# Side-chain recognition between a minibinder and a TACK group ATPase

The starting design was a helical minibinder of 92 residues, modelled against an ATPase sequence from the TACK group, possibly a single domain of that protein.

Target sequence: MVVKVVKRNGSVEEFAREKLVTSILKTGSDLCTARELAEEVERHFAGRDEVKSEEIRSKVLELLKEKDVRLYENWIVYDRAVKKRL

Starting design: SIERRERTFQRFDEDMDEFFDLVLKIISILERQGNLEKAQEYKNLQLDVEIDVEDIFIPKNNGKSLEELVRRAEEMIESLDKIIEKLKKVLQ

The predicted pose of the binder on its target:
Amino acid sequence: MVVKVVKRNGSVEEFAREKLVTSILKTGSDLCTARELAEEVERHFAGRDEVKSEEIRSKVLELLKEKDVRLYENWIVYDRAVKKRL
Amino acid sequence: SIERRERTFQRFDEDMDEFFDLVLKIISILERQGNLEKAQEYKNLQLDVEIDVEDIFIPKNNGKSLEELVRRAEEMIESLDKIIEKLKKVLQ
Repeated sequence: MVVKVVKRNGSVEEFAREKLVTSILKTGSDLCTARELAEEVERHFAGRDEVKSEEIRSKVLELLKEKDVRLYENWIVYDRAVKKRL
Repeated sequence: SIERRERTFQRFDEDMDEFFDLVLKIISILERQGNLEKAQEYKNLQLDVEIDVEDIFIPKNNGKSLEELVRRAEEMIESLDKIIEKLKKVLQ
């Protein structure tokens, strides 16, 4: 089941769990945790035909905050510094 | 400078995105062709890159500096640029 991600600029690409893993790793998460969270996001949106990138970002932030508030804070700092386009 | 640091992380994000686009496409093509051994080689490359990224950002909390992260990201960008060029040739 392939979920399409609608980017802010209107472009569409397939959801790639591996790209999400990398985004989570930038918070200082270990790989195991990053994979677990990325899989949970993938499961959350399973069955959707299309998902906006903002929805994915919001879900990731929710899970990071629940898992480890330090990772959540690191994501916010990094996102603001580079204007993340997830 | 702050602008240089931001540009470095932006380039890192762009290279990672391009790397995954290329490597996942190659894996998909090889799996459709039934060449699972070669597809696994690219899956191993993907894992190696993920481990390298983990090594950049997971240093223990104490002593981690933004300048050290930027330097490590610059090294990774250089490596990724070479890998990306090779992956593009595979797809040609």

All structures and effects described here were computed, and none was confirmed by experiment.

The binder rested on the target through its first two helices. In helix 1, binder D13 formed a salt bridge with target K26 and a hydrogen bond to target Y78, while binder D21 paired with target K19. Around them, binder F9, F12, M16, D17, F20 and L24 covered a target surface made of V82, Y78, K26, T22, K19 and E18.

In helix 2, binder E50 formed a salt bridge with target R35, and binder V53, E54 and F57 gathered around target L25. In the following loop, binder I58 lay against target D30. Each mutant was made from the current lead, the best design up to that point, and compared with it.

## 1. E54M

E54M, in helix 2, caused a large predicted loss of affinity. The glutamate had lain against target L25, D30 and L31 and hydrogen-bonded to the L31 backbone, whereas the mutant could not be placed reliably. Methionine has similar reach but no polar tip, so the missing hydrogen bond was a plausible cause.

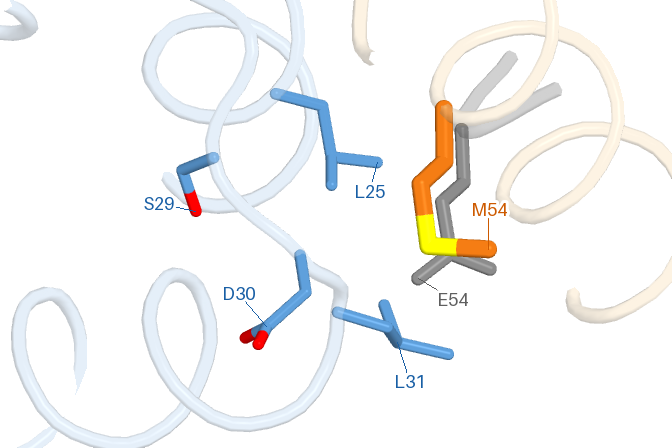
E54M beside target L25, S29, D30 and L31, with the old side chain in gray, the new one in orange and target residues in blue. These views use one predicted model apiece and draw its polar contacts as dashes; the discussion ignores those that don't recur across predictions.

## 2. D13E

Predicted affinity was far lower with D13E in helix 1. Aspartate had linked target K26 and Y78, and with glutamate no dependable binding arrangement emerged. The charge was unchanged, which suggested that an extra methylene carried the carboxylate out of register with its partners.

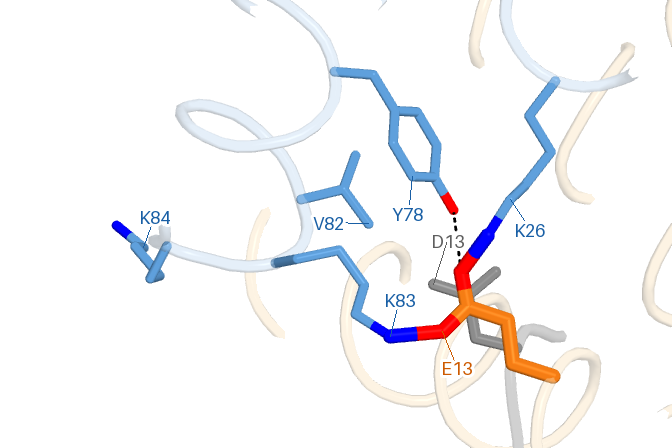
D13E with target K26, Y78, V82, K83 and K84.

## 3. F57E

Near the end of helix 2, F57E brought a large predicted loss. The phenyl ring had covered target L25 and K26, and the mutant's position on the target was uncertain. Although glutamate could in principle pair with lysine, this site appeared to favor a nonpolar ring against the hydrocarbon part of the lysine side chain.

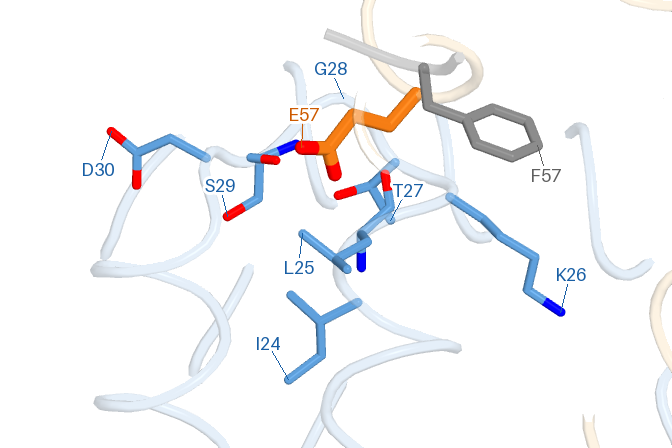
F57E laid onto the earlier design's pose, with target residues I24 through D30.

## 4. L24M

L24M, in helix 1, raised predicted affinity, and this mutant became the current lead. Leucine had touched target E18, while methionine lay against target A16. The flexible, unbranched chain may have found a better nonpolar partner in alanine. Elsewhere, binder F9 lost contact with target V82 and binder E50 came near the like-charged target E18, apparently at a tolerable cost.

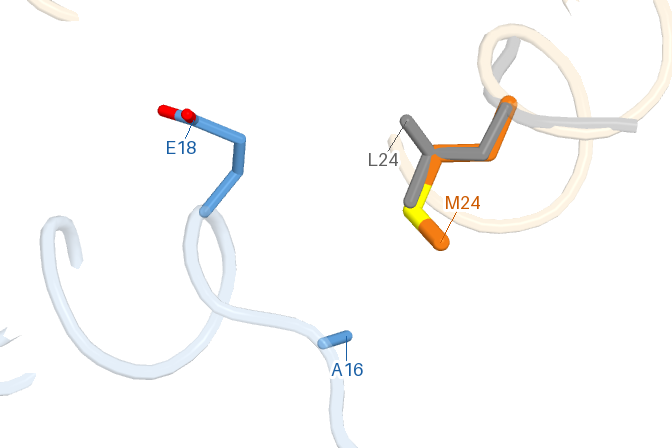
L24M with target A16 and E18.

## 5. D17E and E54Y

Combining D17E in helix 1 with E54Y in helix 2 lowered predicted affinity sharply. In the current lead, binder D17 formed a salt bridge with target K19, and binder E54 bonded to the backbone of target L31. The double mutant had no well-defined placement. The longer acid, the bulky ring or both could have been responsible, and neither was kept.

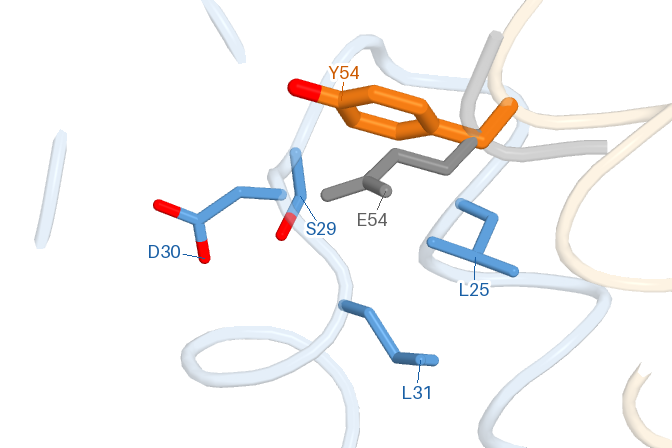
E54Y with target L25, S29, D30 and L31.

## 6. E54Q

E54Q left predicted affinity about the same and was not adopted. Glutamine preserved the packing against target L25, D30 and L31, along with the hydrogen bond to the L31 backbone. Binder F9 regained target V82, while binder E50 parted from target L31. Since an amide could stand in for the carboxylate, shape and hydrogen bonding seemed to matter more here than charge.

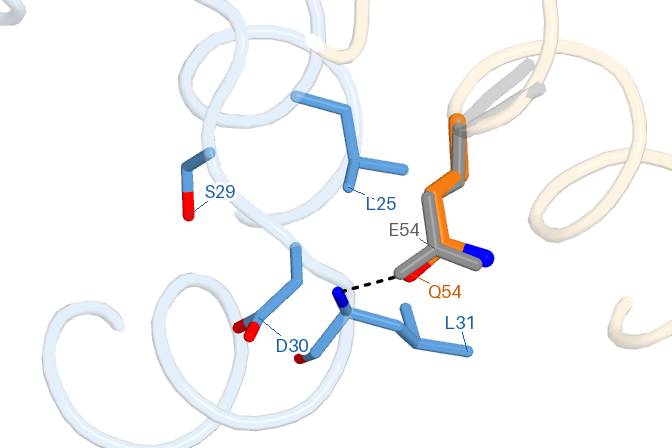
E54Q with target L25, S29, D30 and L31.

## 7. E54H

A large predicted loss followed E54H. Glutamate's fit against target L25, D30 and L31 gave way to a complex that could not be modelled with confidence. Histidine can form hydrogen bonds, but its rigid ring probably could not present an acceptor to the target backbone as glutamate and glutamine had.

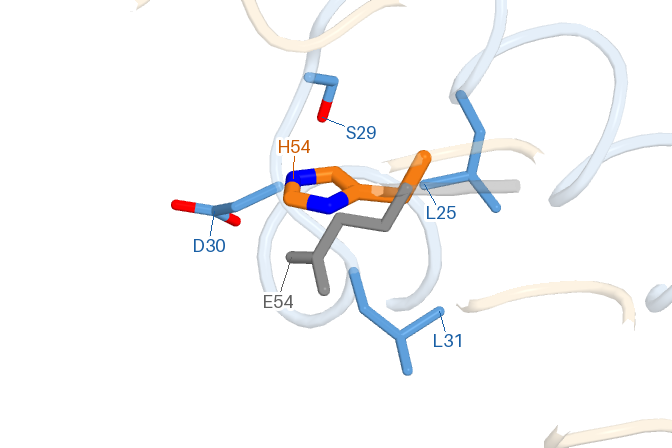
E54H with target L25, S29, D30 and L31.

## 8. E50Y

With E50Y in helix 2, predicted affinity fell far below that of the current lead. Glutamate had touched target L31 and paired with target R35, despite lying near the acidic target E18. The mutant found no reliable orientation. Any relief of repulsion was presumably outweighed by the lost salt bridge or the bulk of the ring.

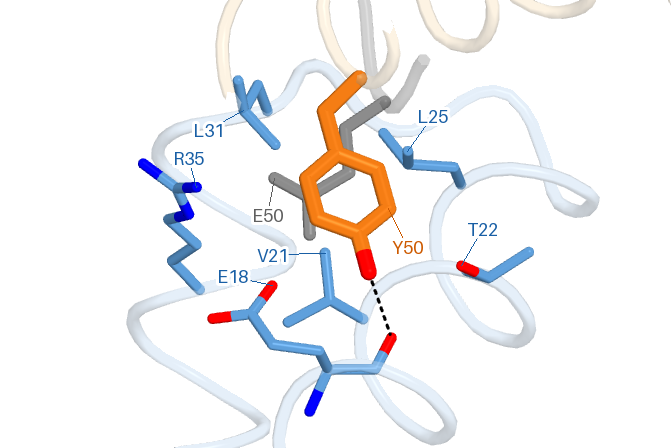
E50Y with target E18, V21, T22, L25, L31 and R35.

## 9. D13N

D13N gave a much lower predicted affinity. Aspartate had paired with target K26 and both touched and hydrogen-bonded to target Y78, but the asparagine mutant had no convincing binding mode. Asparagine keeps the size and removes the charge. Taken with D13E, this implied that the site needed both a negative charge and a short side chain.

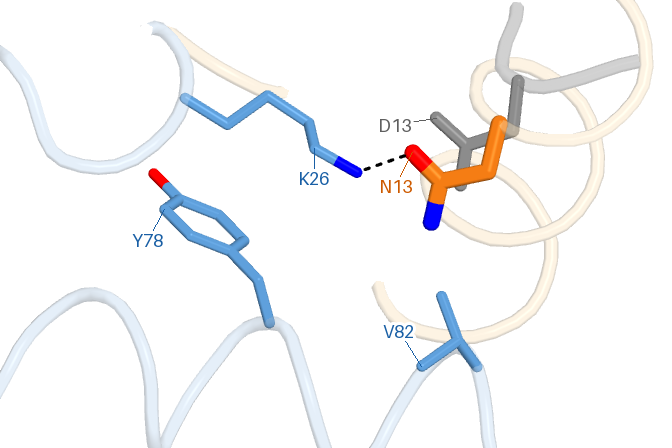
D13N with target K26, Y78 and V82.

## 10. E54A

E54A produced a clear predicted loss. Alanine still touched target L25 but gave up the contacts with target D30 and L31, including the backbone hydrogen bond. The penalty was milder than with methionine or histidine, perhaps because a small residue merely left the site unfilled, whereas a larger mismatched one also disturbed it.

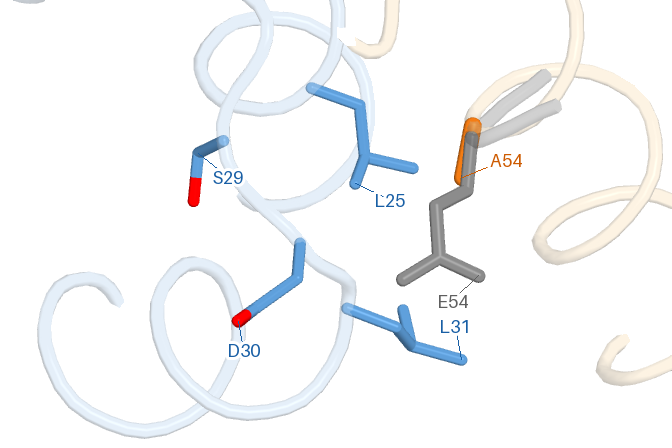
E54A with target L25, S29, D30 and L31.

## 11. F57Y

Predicted affinity dropped steeply with F57Y. In the current lead the phenylalanine rested on target K26, and adding a hydroxyl left the binder's placement unresolved. That group may have lacked room or a hydrogen-bonding partner. As with F57E, a more polar side chain seemed poorly suited to this position.

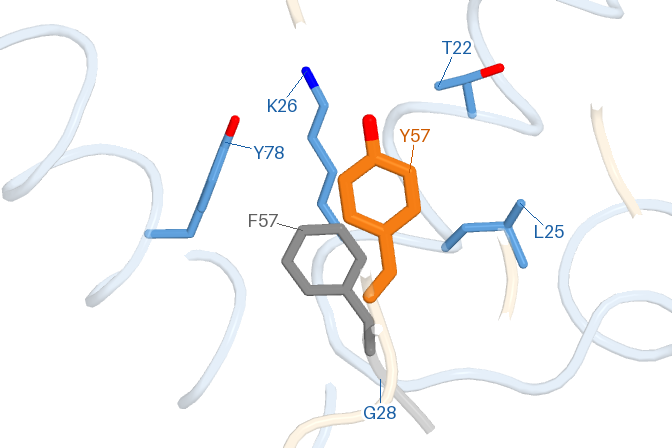
F57Y with target T22, L25, K26, G28 and Y78.

## 12. I58N

The loop substitution I58N yielded a predicted gain and joined L24M in the current lead. Isoleucine had pressed against target D30, whereas asparagine only grazed target G28, S29 and D30. Elsewhere, binder E6 met target A81, and binder E50 lost contact with target L31. A polar residue may have been better suited beside an acidic loop, although no firm new contact at position 58 accounted for the gain.

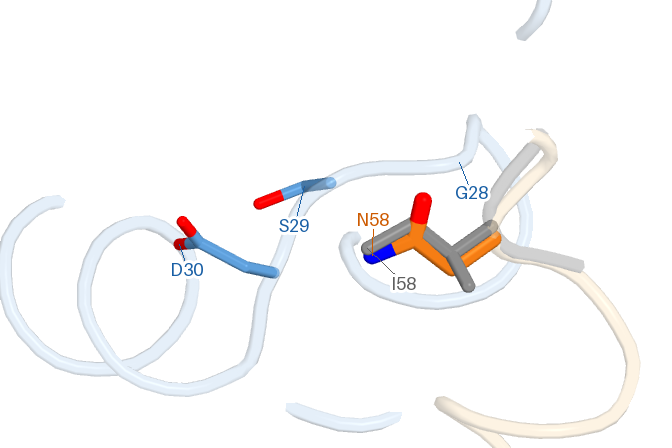
I58N with target G28, S29 and D30.

## 13. I51F

Predicted affinity was essentially unchanged by I51F in helix 2, so the current lead stood. Isoleucine had scarcely reached target L31, while phenylalanine settled against it, and binder F9 recovered its contact with target V82. The contacts did not explain why this added packing brought no benefit.

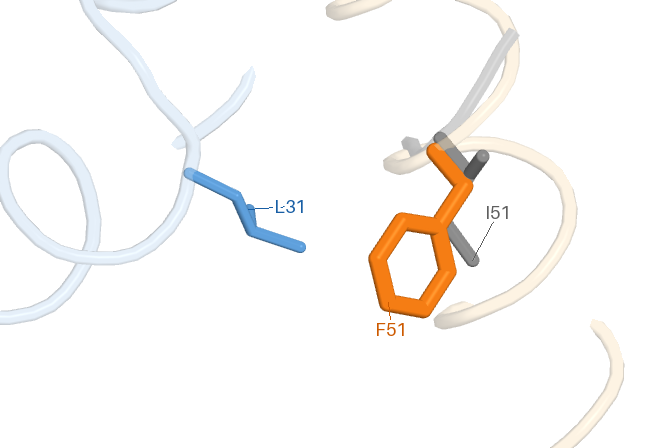
I51F with target L31.

## 14. F57Y and N58Y

Together, F57Y and N58Y caused a large predicted loss. Binder F57 had lain on target K26 and binder N58 had skimmed target G28 to D30, but the double mutant yielded no trustworthy complex. F57Y alone had already been very damaging in an earlier lead, so the effect of tyrosine at position 58 could not be judged.

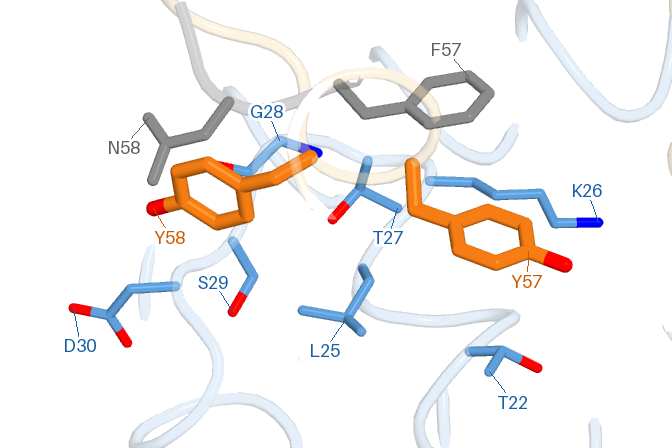
F57Y and N58Y laid onto the earlier design's pose, with target T22 and L25 through D30.

## 15. D21Y

D21Y, in helix 1, left predicted affinity far lower. Aspartate had formed a salt bridge with target K19 while lying near the like-charged target E13. Tyrosine made no lasting contact with the target. As at binder position 50, the ion pair appeared to be worth more than relief from a neighboring acid.

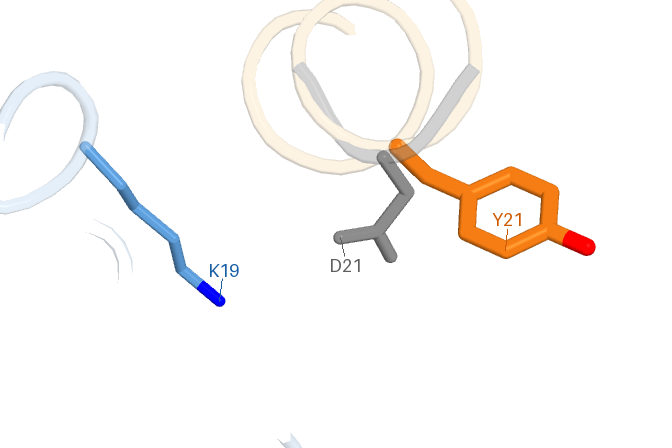
D21Y with target K19.

## 16. E6R

Predicted affinity was higher with E6R, early in helix 1, and the substitution was carried into the current lead. Glutamate had touched target A81, whereas arginine lay along target V82 and K84, and binder F9 again reached V82. The long side chain probably supplied enough packing to offset placing a positive charge near target K84.

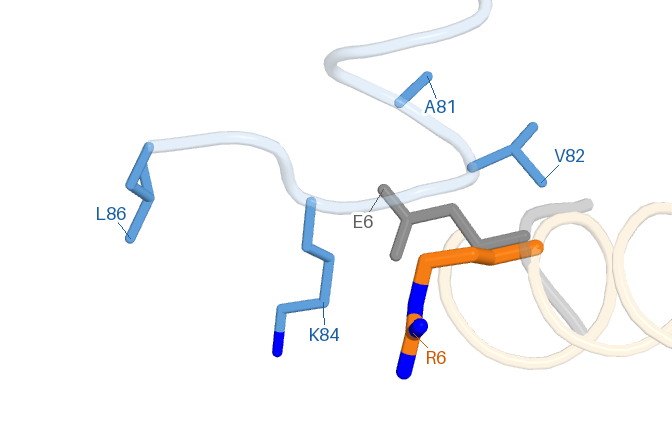
E6R with target A81, V82, K84 and L86.

## 17. M16L and A73V

M16L in helix 1 and A73V in helix 3 together gave a predicted gain, and both were kept. Methionine had touched target T22, but leucine had no persistent target contact, and neither did either residue at position 73. The contacts therefore did not explain the result. Better packing within the binder was one possibility, but neither substitution could be credited separately.

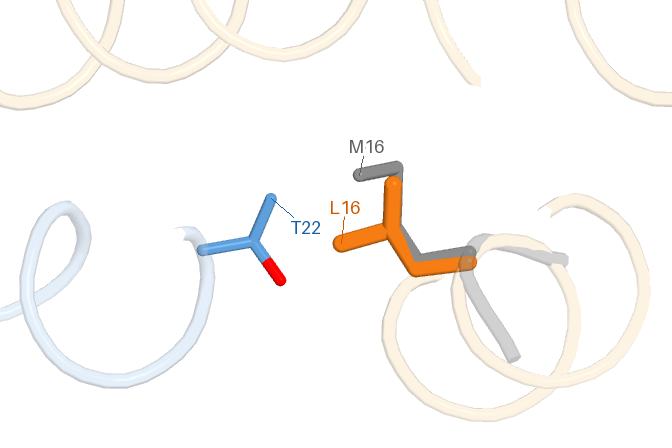
M16L with target T22.

## The final design

The best design overall carried E6R, M16L, L24M, I58N and A73V, and its predicted affinity was far higher than that of the starting design.

Final sequence: SIERRRRTFQRFDEDLDEFFDLVMKIISILERQGNLEKAQEYKNLQLDVEIDVEDIFNPKNNGKSLEELVRRVEEMIESLDKIIEKLKKVLQ

Its interface was modelled with confidence and retained the original polar interactions of binder D13, D21, E50 and E54. Binder R6 and Q10 also hydrogen-bonded to the backbones of target A81 and V82, respectively. Binder F20 now reached target T22, binder E50 touched target V21, and binder P59 rested on target G28.

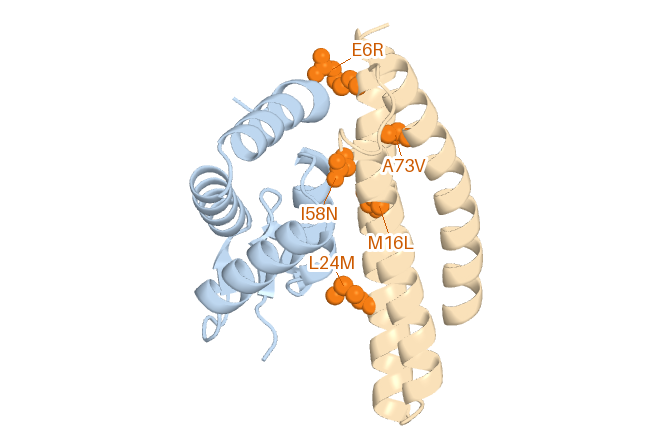
The whole final complex, with the target in pale blue, the binder in pale orange and side chains that differ from the start as orange spheres.

## What this target wanted from a binder

The predictions favored acidic binder residues facing the target's basic ones: D13 against target K26 and its neighbor in space Y78, D21 against target K19, and E50 against target R35. Binder position 54 called for glutamate or glutamine, able to pack over target L25 and bond to the backbone of target L31. Position 57 was best served by phenylalanine against target K26.

Around this core, the predictions favored methionine at binder position 24, asparagine at 58 and arginine at 6, with L16 and V73 supported only as a pair. They argued against lengthening or neutralizing binder D13, trading the acids at 21 or 50 for tyrosine, putting methionine, histidine or alanine at 54, and adding polarity at 57. Even conservative substitutions in the core could bring large predicted losses, while the predicted gains came from the positions outside it.